# Side-chain choices in a nanobody against a Halobacillus DUF4367 protein

A loop phenylalanine is the landmark of this site on the DUF4367 domain-containing protein from Halobacillus. Around it lie an asparagine, a strand-borne arginine and a nonpolar patch of proline and isoleucine.

Target sequence: MWKRFGVLIFLLFMISACSSKTHAVPSGYHSYNMEKVSSAVEQLEFQPDLPEYIPVPMISVVSDIYQDEGTELMDLSFYTPDNDLLTIKFSQEEIDTPWIAPEELSILDNIDGFYEDNRFSKKLTWEKDGVTYLMTYRASVASEAGNEQSVTRQQLVEVARSFHS

Starting nanobody: EVQLLESGGGEVQPGGSLRLSCAASGFLSSIDYASWYRQAPGKQREWVSTISRGGSTDYAESVKGRFTISRDNAKNTLYLQMSSLRAEDTAVYYCAAFYLGGNPPDFREYWGQGTLVTVKP

The two are predicted to dock like this:
């Protein structure tokens, strides 16, 4: 009697474990080679969250892991058919990049970040769980801020939300 | 690595002129765009003017006809000639340089420390 009860409980647990699904990619966003990126991230001494999607179609992604003053950093570079560039930098320390007059904004509840559009690039930075993230987008052709088909502020914020959702 | 150093700021009377310079420690001719920005006290930074590698220029509406951007590749220097200055032109002026790369694509941005322009009331 007891052996039959244990087998039934075990089978019920096995049935309930199969509900995992990939999140759908929202309209206007793209999947990327997450297997390649995940493999690169496994080499880090820390574990950053990764975006579920990106705001540009990609041809390729290149990762670079390096040390700066004993701090491990990773750069991801996403290349597009139109010669755009999206980069994401991960660090457990402050990321050195110039900010002139960034705007503070909300990424998620309890996660604030800073955004700047200097006409030639859009930068978004935030911190979660001891990891600093810097996402930089630049279009292949420079444009006036806010008047062209390039990646928008809201798209960058949405991608940043997807790291932690 | 490009380093940028602005000079030429100072005090000026309304209607006066100033020339800002931005000395680069790297090859300015290899930069895709060079720009001036400004930040008035208590305001957001705003774009002022850009010159491309090919010499094409563009200006914010508020400075058109009064400001002229130029560069001298032999001297590795960017200029902003300002004339007909107004009180609203009072700001810290920043030089910036942008390298977009080619194949493969790249992106680098370089900023100076700023130079103060004060137009007396």
């Amino acid at each position: 009697m007891w052996k039959r009860f244990g087998v039934l409980i075990f089978l019920l647990f096995m049935i309930s474990a199969c509900s995992s699904k990939t999140h759908a990619v929202p309209s206007g966003y793209h999947s990327y080679n997450m297997e390649k990126v995940s493999s690169a991230v496994e080499q880090l001494e820390f574990q950053p969250d990764l975006p579920e999607y990106i705001p540009v179609p990609m041809i390729s992604v290149v990762s670079d892991i390096y040390q700066d003053e004993g701090t491990e950093l990773m750069d991801l570079s996403f290349y597009t058919p139109d010669n755009d560039l999206l980069t994401i930098k991960f660090s457990q320390e402050e990321i050195d990049t110039p900010w002139i007059a960034p705007e503070e904004l909300s990424i998620l509840d309890n996660i604030d970040g800073f955004y700047e559009d200097n006409r030639f690039s859009k930068k978004l930075t935030w911190e979660k769980d001891g990891v600093t993230y810097l996402m930089t987008y630049r279009a292949s052709v420079a444009s006036e801020a806010g008047n062209e088909q390039s990646v928008t502020r809201q798209q960058l914020v949405e991608v940043a939300r997807s790291f932690h959702s | 690595e490009v380093q940028l150093l602005e000079s030429g700021g100072g005090e000026v009377q309304p209607g006066g002129s100033l020339r800002l310079s931005c000395a680069a420690s790297g090859f300015l001719s290899s930069i895709d765009y060079a720009s001036w920005y400004r930040q008035a006290p208590g305001k957001q930074r705003e774009w002022v003017s850009t010159i491309s590698r090919g010499g094409s220029t563009d200006y914010a509406e508020s400075v058109k006809g009064r400001f002229t951007i130029s560069r001298d590749n032999a001297k590795n220097t960017l200029y902003l000639q300002m004339s007909s200055l107004r009180a609203e032109d009072t700001a810290v002026y920043y030089c910036a340089a942008f390298y977009l790369g080619g194949n493969p694509p790249d992106f680098r941005e370089y900023w100076g420390q700023g130079t103060l322009v004060t137009v007396k009331p």

All structures and binding outcomes here are computed predictions, not measurements. Numbering runs sequentially along each chain and follows no antibody scheme.

At the start, the binder's Tyr33, Phe98 and Phe107 gather around the target's Phe120. Its CDR3 loop also reaches target Arg138 and Tyr79, while its framework meets target Pro98, Ile100, Asn118 and Arg119. Each mutant is made from the running best, and its mutations carry forward only if it takes that place.

Mutant 1. After S52T and P105F, the binder is predicted to show a large loss in affinity relative to the starting design. Its Ser52, in CDR2, has no steady contact, whereas Pro105, in CDR3, rests against target Tyr79. The mutant cannot be placed reliably on the target. Losing proline's rigidity may unsettle the loop, but the two mutations are not tested apart.

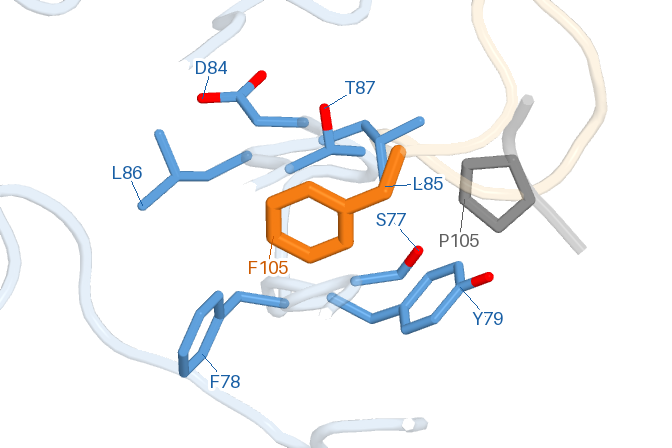
P105F overlaid on the earlier pose near target Tyr79 and Leu85, with the old side chain gray, the new one orange and target residues blue. Here and below, any dashes link polar atoms that lie close in one sampled model; a bond that most other predictions lack is treated as absent in the text.

Mutant 2. In predicted binding, the S35L and P104G mutant is severely impaired. Beforehand, binder Ser35 in CDR1 only grazes target Phe120, and binder Pro104 in CDR3 brushes target Tyr79. No dependable complex emerges afterward. Leucine may crowd a small space, or glycine may loosen the loop.

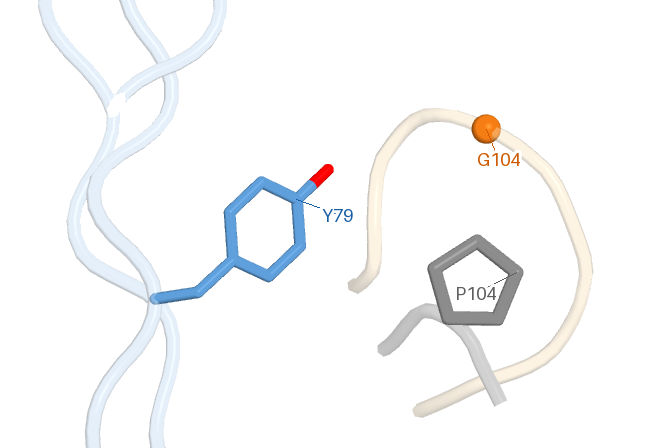
P104G overlaid on the earlier pose beside target Tyr79.

Mutant 3. Combining Y33R and D106R leads to a steep loss of predicted affinity. Binder Tyr33 originally lies against target Phe120, and the backbone of binder Asp106 hydrogen-bonds to target Arg138. The new contacts are uncertain. Either arginine could be responsible, since one removes an aromatic partner and the other brings like charges close together.

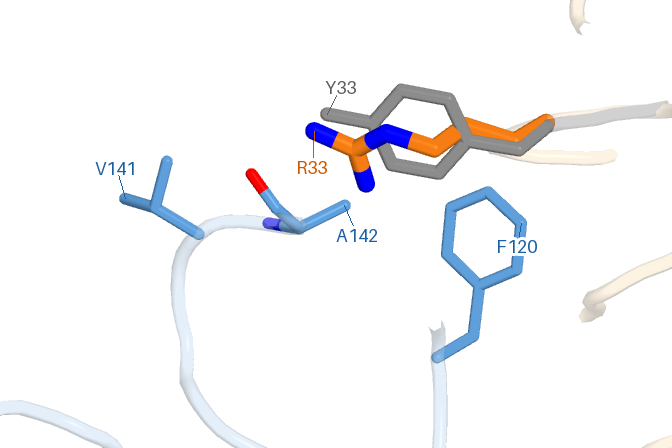
Y33R superposed on the earlier pose near target Phe120, Val141 and Ala142.

Mutant 4. In this binder, L100I sharply reduces modelled binding. Leu100, in CDR3, leans on target Arg138 and hydrogen-bonds to it through the main chain. With isoleucine there is no convincing binding geometry. The two side chains are isomers, so the likely problem is shape: isoleucine branches next to the backbone and may distort it.

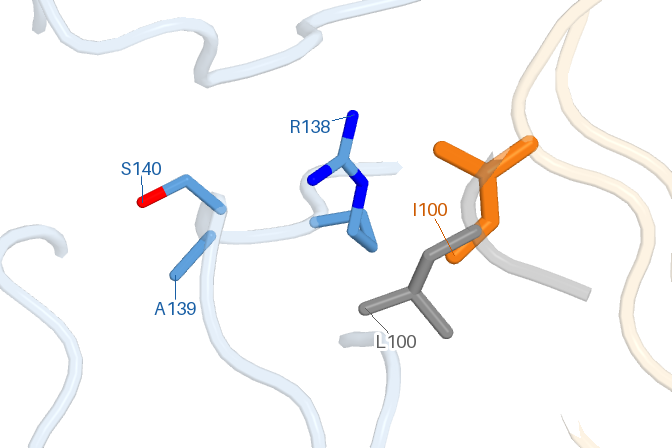
L100I beside target Arg138, Ala139 and Ser140.

Mutant 5. For L100F, the prediction is enhanced binding, and this mutant becomes the running best. Binder Phe100 retains leucine's contacts with target Arg138 and extends to Phe120 and Ser140. A flat ring plausibly suits both arginine and a neighboring aromatic. Elsewhere, binder Tyr37 gains packing and Arg45 a backbone hydrogen bond with target Ile100, while binder Glu109 loses its hydrogen bond to target Asn118.

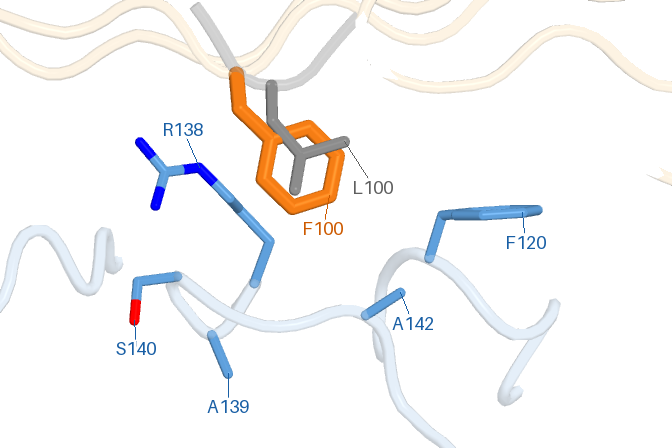
L100F among target Phe120, Arg138 and Ser140.

Mutant 6. The pair P105Q and F107Q is computed to be strongly destabilizing for binding. In the running best, Pro105 touches target Tyr79 and Asn83, and binder Phe107 nestles among target Phe120, Ser121, Thr136 and Arg138. The mutant has no trustworthy placement. Flexible, polar glutamines probably substitute poorly for one or both rings.

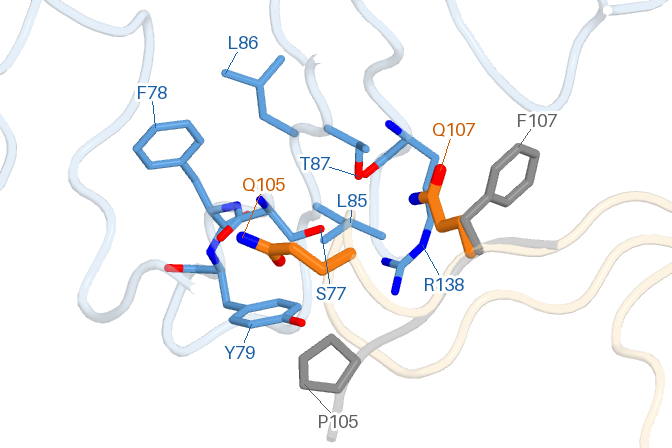
F107Q and P105Q overlaid on the earlier pose near target Tyr79, Leu85 and Arg138.

Mutant 7. After S35A, the binder is expected to gain affinity over the running best, and the mutation is kept alongside L100F. Where serine skims target Phe120, alanine packs against it, suggesting that a small nonpolar group suits the ring better than a hydroxyl. Binder Tyr37 also meets Phe120, and Tyr33 gains a hydrogen bond to the backbone of target Ala142. In exchange, binder Phe100 leaves Phe120, and the newly acquired contacts with target Ile100 lapse.

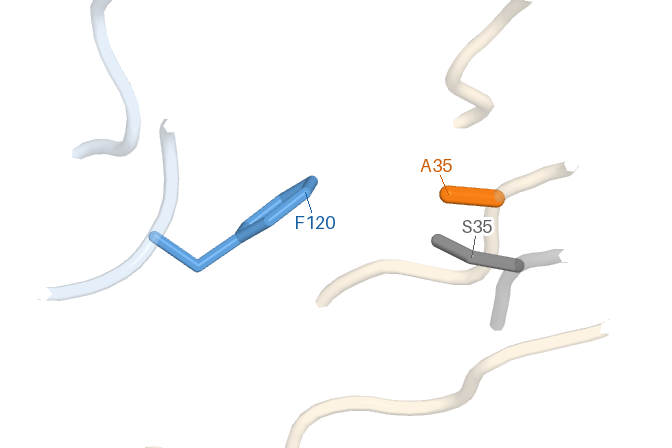
S35A next to target Phe120.

Mutant 8. With Y33F and F100E, predicted binding is badly impaired. Binder Tyr33 had covered target Phe120 and Ala142, and binder Phe100 had covered target Arg138 and Ser140; the mutant's arrangement is unresolved. Y33F removes the hydroxyl that probably bonds to Ala142, while F100E trades a broad ring for a charge. Any attraction to Arg138 appears insufficient to rescue the pair.

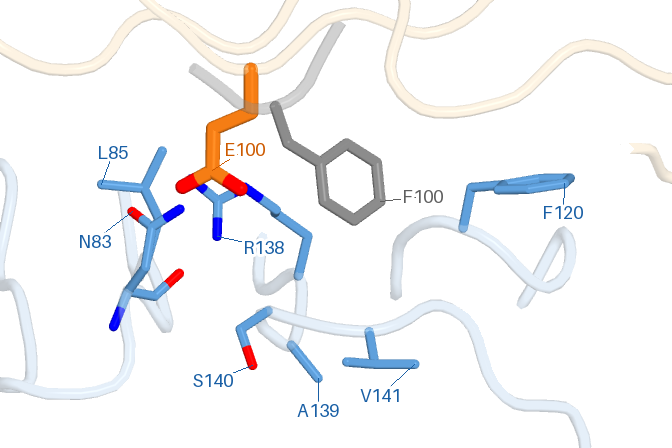
F100E superposed on the earlier pose near target Phe120, Arg138 and Ser140.

Mutant 9. Y33L together with P105Y gives a large loss of computed affinity. Leucine lacks the ring and hydroxyl that binder Tyr33 offers target Phe120 and Ala142. Tyrosine is bulkier and less constraining than the proline lying against target Tyr79 and Asn83. Either change could explain why no credible complex is found.

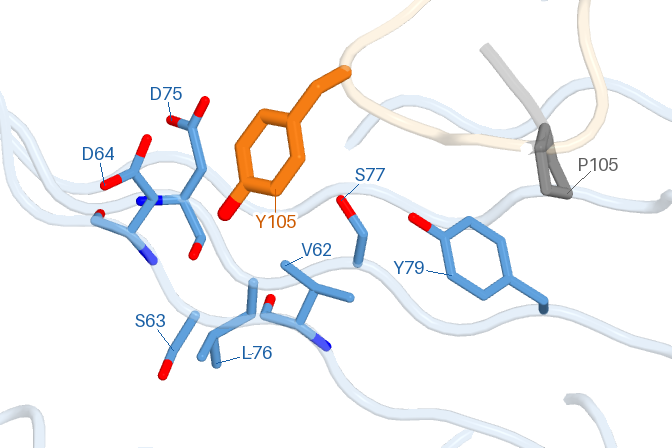
P105Y overlaid on the earlier pose near target Asp64, Ser77 and Tyr79.

Mutant 10. In this binder, F98M greatly reduces predicted binding. Phe98, in CDR3, sits against target Phe120, whereas methionine's contacts cannot be assigned with confidence. Methionine is also hydrophobic, so the position seems to need the flat, rigid shape of a ring.

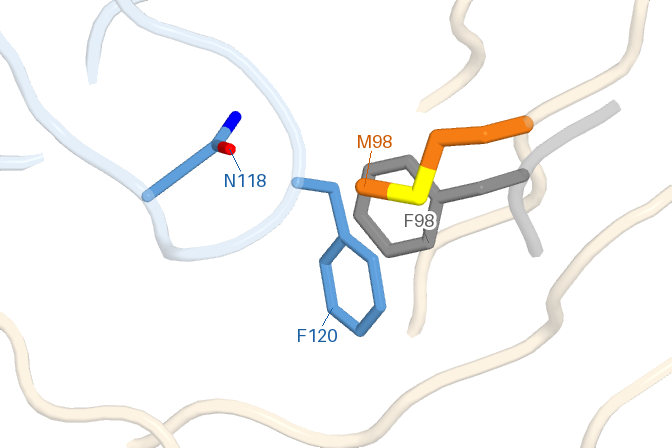
F98M beside target Asn118 and Phe120.

Mutant 11. For D106N, the prediction is much weaker binding. The main-chain hydrogen bond to target Arg138 disappears, leaving asparagine in only glancing contact with that residue and target Leu85. Binder Ala35 and Tyr37 leave target Phe120, and binder Tyr33 loses its bond to target Ala142. Binder Phe100 does regain Phe120, and the Pro105 backbone bonds to target Tyr79. Aspartate's charge may be what holds the loop in register near the arginine.

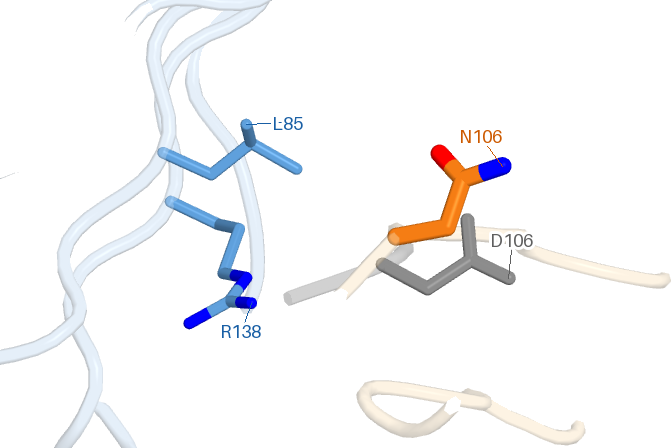
D106N with target Leu85 and Arg138.

Mutant 12. The mutation F100P is modelled as highly destabilizing for binding. Binder Phe100 supplies packing against target Arg138 and Ser140, plus a backbone hydrogen bond to the arginine. Proline yields no reliable complex, perhaps because it removes the aromatic surface and restricts the main chain.

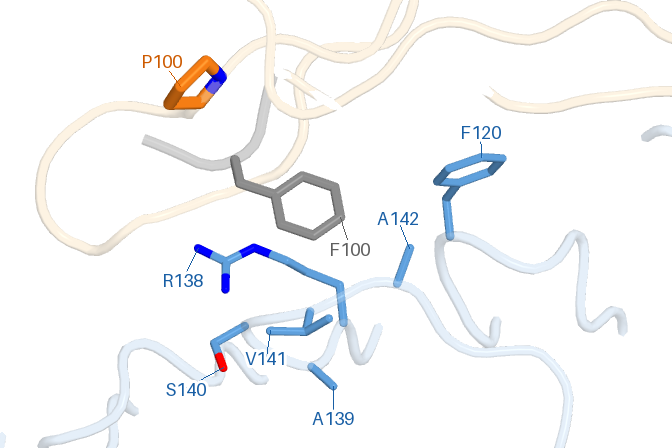
F100P superposed on the earlier pose near target Phe120, Arg138 and Ser140.

Mutant 13. After D106I, the binder is predicted to fall far below the running best in affinity. Isoleucine loses the bond to target Arg138 and merely brushes target Leu85. Binder Tyr33 parts from target Ala142, and binder Ala35 from target Phe120. New contacts from binder Pro104 and Pro105 to target Tyr79, and from binder Glu109 to target Ser121, do not compensate. As with asparagine, the missing carboxylate is a plausible cause.

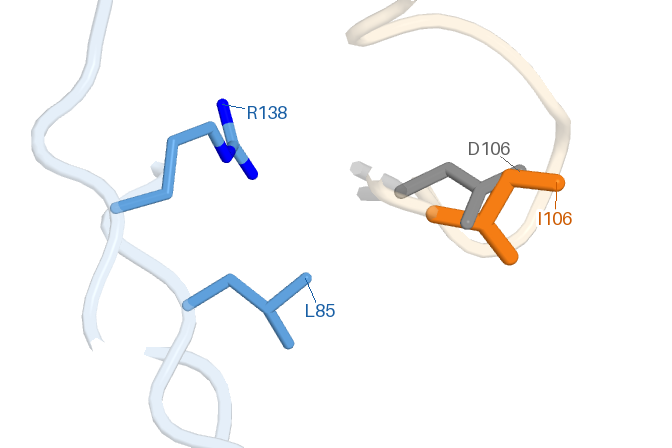
D106I with target Leu85 and Arg138.

Mutant 14. In computed binding, the F107Q and E109V mutant is heavily impaired. Binder Phe107 normally bridges target Phe120 and Arg138, while its CDR3 neighbor Glu109 touches target Pro98 and forms a salt bridge with target Lys123. The mutant finds no clear fit, which could reflect the lost ring, the lost charge or both.

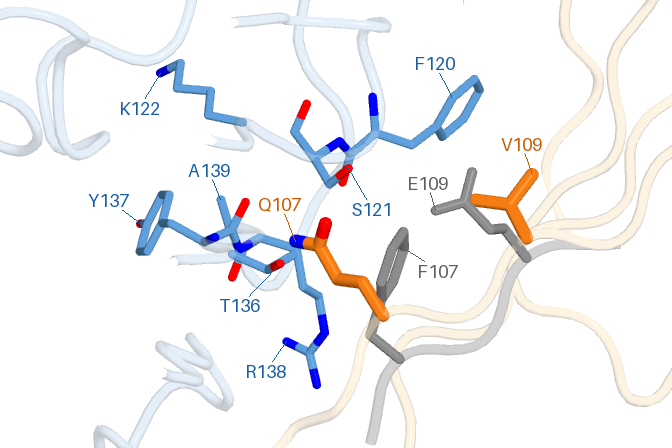
F107Q and E109V overlaid on the earlier pose near target Phe120, Thr136 and Arg138.

Mutant 15. D58Q with G102T brings a gain in predicted affinity, and both join the running best. In CDR2, Asp58 hardly reaches target Arg119, but Gln58 packs against target Glu144 and hydrogen-bonds to it, as a longer, neutral amide can. In CDR3, Thr102 turns glycine's faint contact with target Asn83 into packing. Binder Phe100 regains target Phe120, its backbone bond to target Arg138 passes to binder Gly101, and binder Pro105 leaves Asn83. Neither mutation can be credited alone.

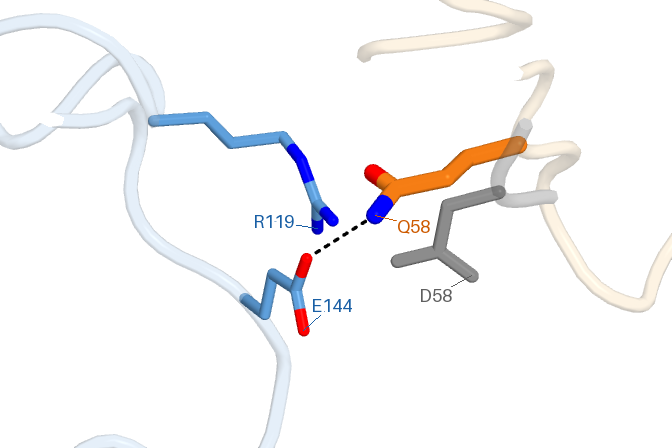
D58Q with target Arg119 and Glu144.

Mutant 16. In this binder, E109W drastically reduces expected binding. Tryptophan cannot reproduce glutamate's salt bridge with target Lys123 and may be too large beside target Pro98. No well-defined complex remains to distinguish these explanations.

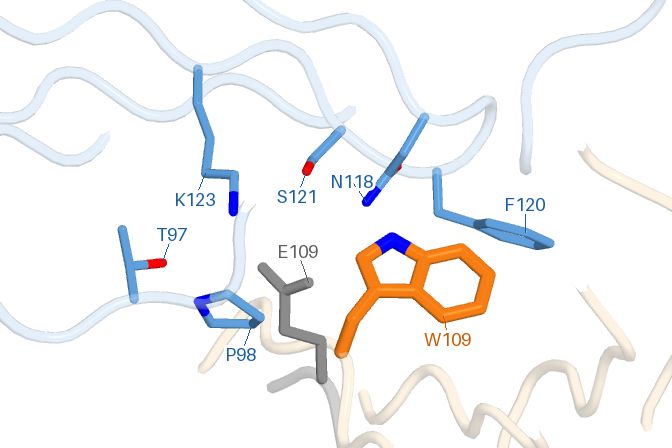
E109W superposed on the earlier pose near target Pro98, Asn118 and Lys123.

Mutant 17. For F98W and P105F, the prediction is far weaker binding. Binder Phe98 had rested on target Phe120, and binder Pro105 on target Tyr79. Both replacements are larger and might overfill these spots, although their positions are uncertain and their effects cannot be separated.

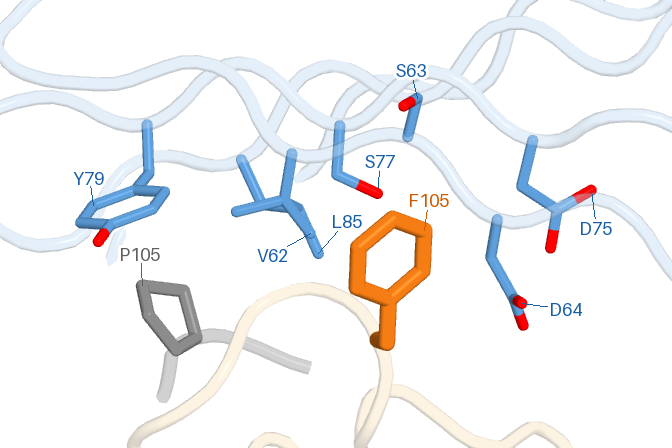
P105F overlaid on the earlier pose near target Ser77, Tyr79 and Leu85.

The best design overall is mutant 15, carrying S35A, D58Q, L100F and G102T. Its interface is confidently modelled, and its predicted binding is far better than that of the start.

Final sequence: EVQLLESGGGEVQPGGSLRLSCAASGFLSSIDYAAWYRQAPGKQREWVSTISRGGSTQYAESVKGRFTISRDNAKNTLYLQMSSLRAEDTAVYYCAAFYFGTNPPDFREYWGQGTLVTVKP

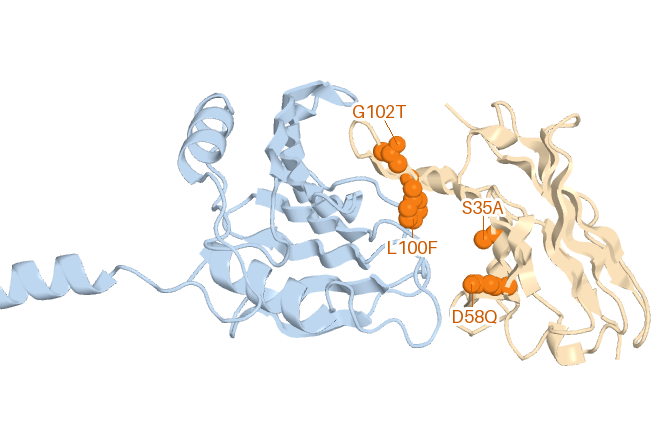
The final complex, with the target pale blue, the binder pale orange and side chains that differ from the start as orange spheres.

The predictions favor a binder that surrounds target Phe120 with the aromatic rings of Tyr33, Tyr37, Phe98, Phe100 and Phe107, with a small Ala35 among them. Target Arg138 is best served by packing from binder Phe100 and Phe107 and by backbone hydrogen bonds from Gly101 and Asp106. At the edges, the favored binder sets Pro105 against target Tyr79, an acidic Glu109 against target Lys123, and framework Trp111 against target Pro98 and Ile100. Its neutral polar Gln58 and Thr102, favored as a pair, extend the interface to target Glu144 and Asn83.

Single mutations argue against isoleucine or proline at binder position 100, methionine at 98, uncharged replacements at 106 and tryptophan at 109. Replacing Tyr33, Pro104, Pro105 or Phe107, or placing leucine at 35, also looks unfavorable, although that evidence comes only from double mutants.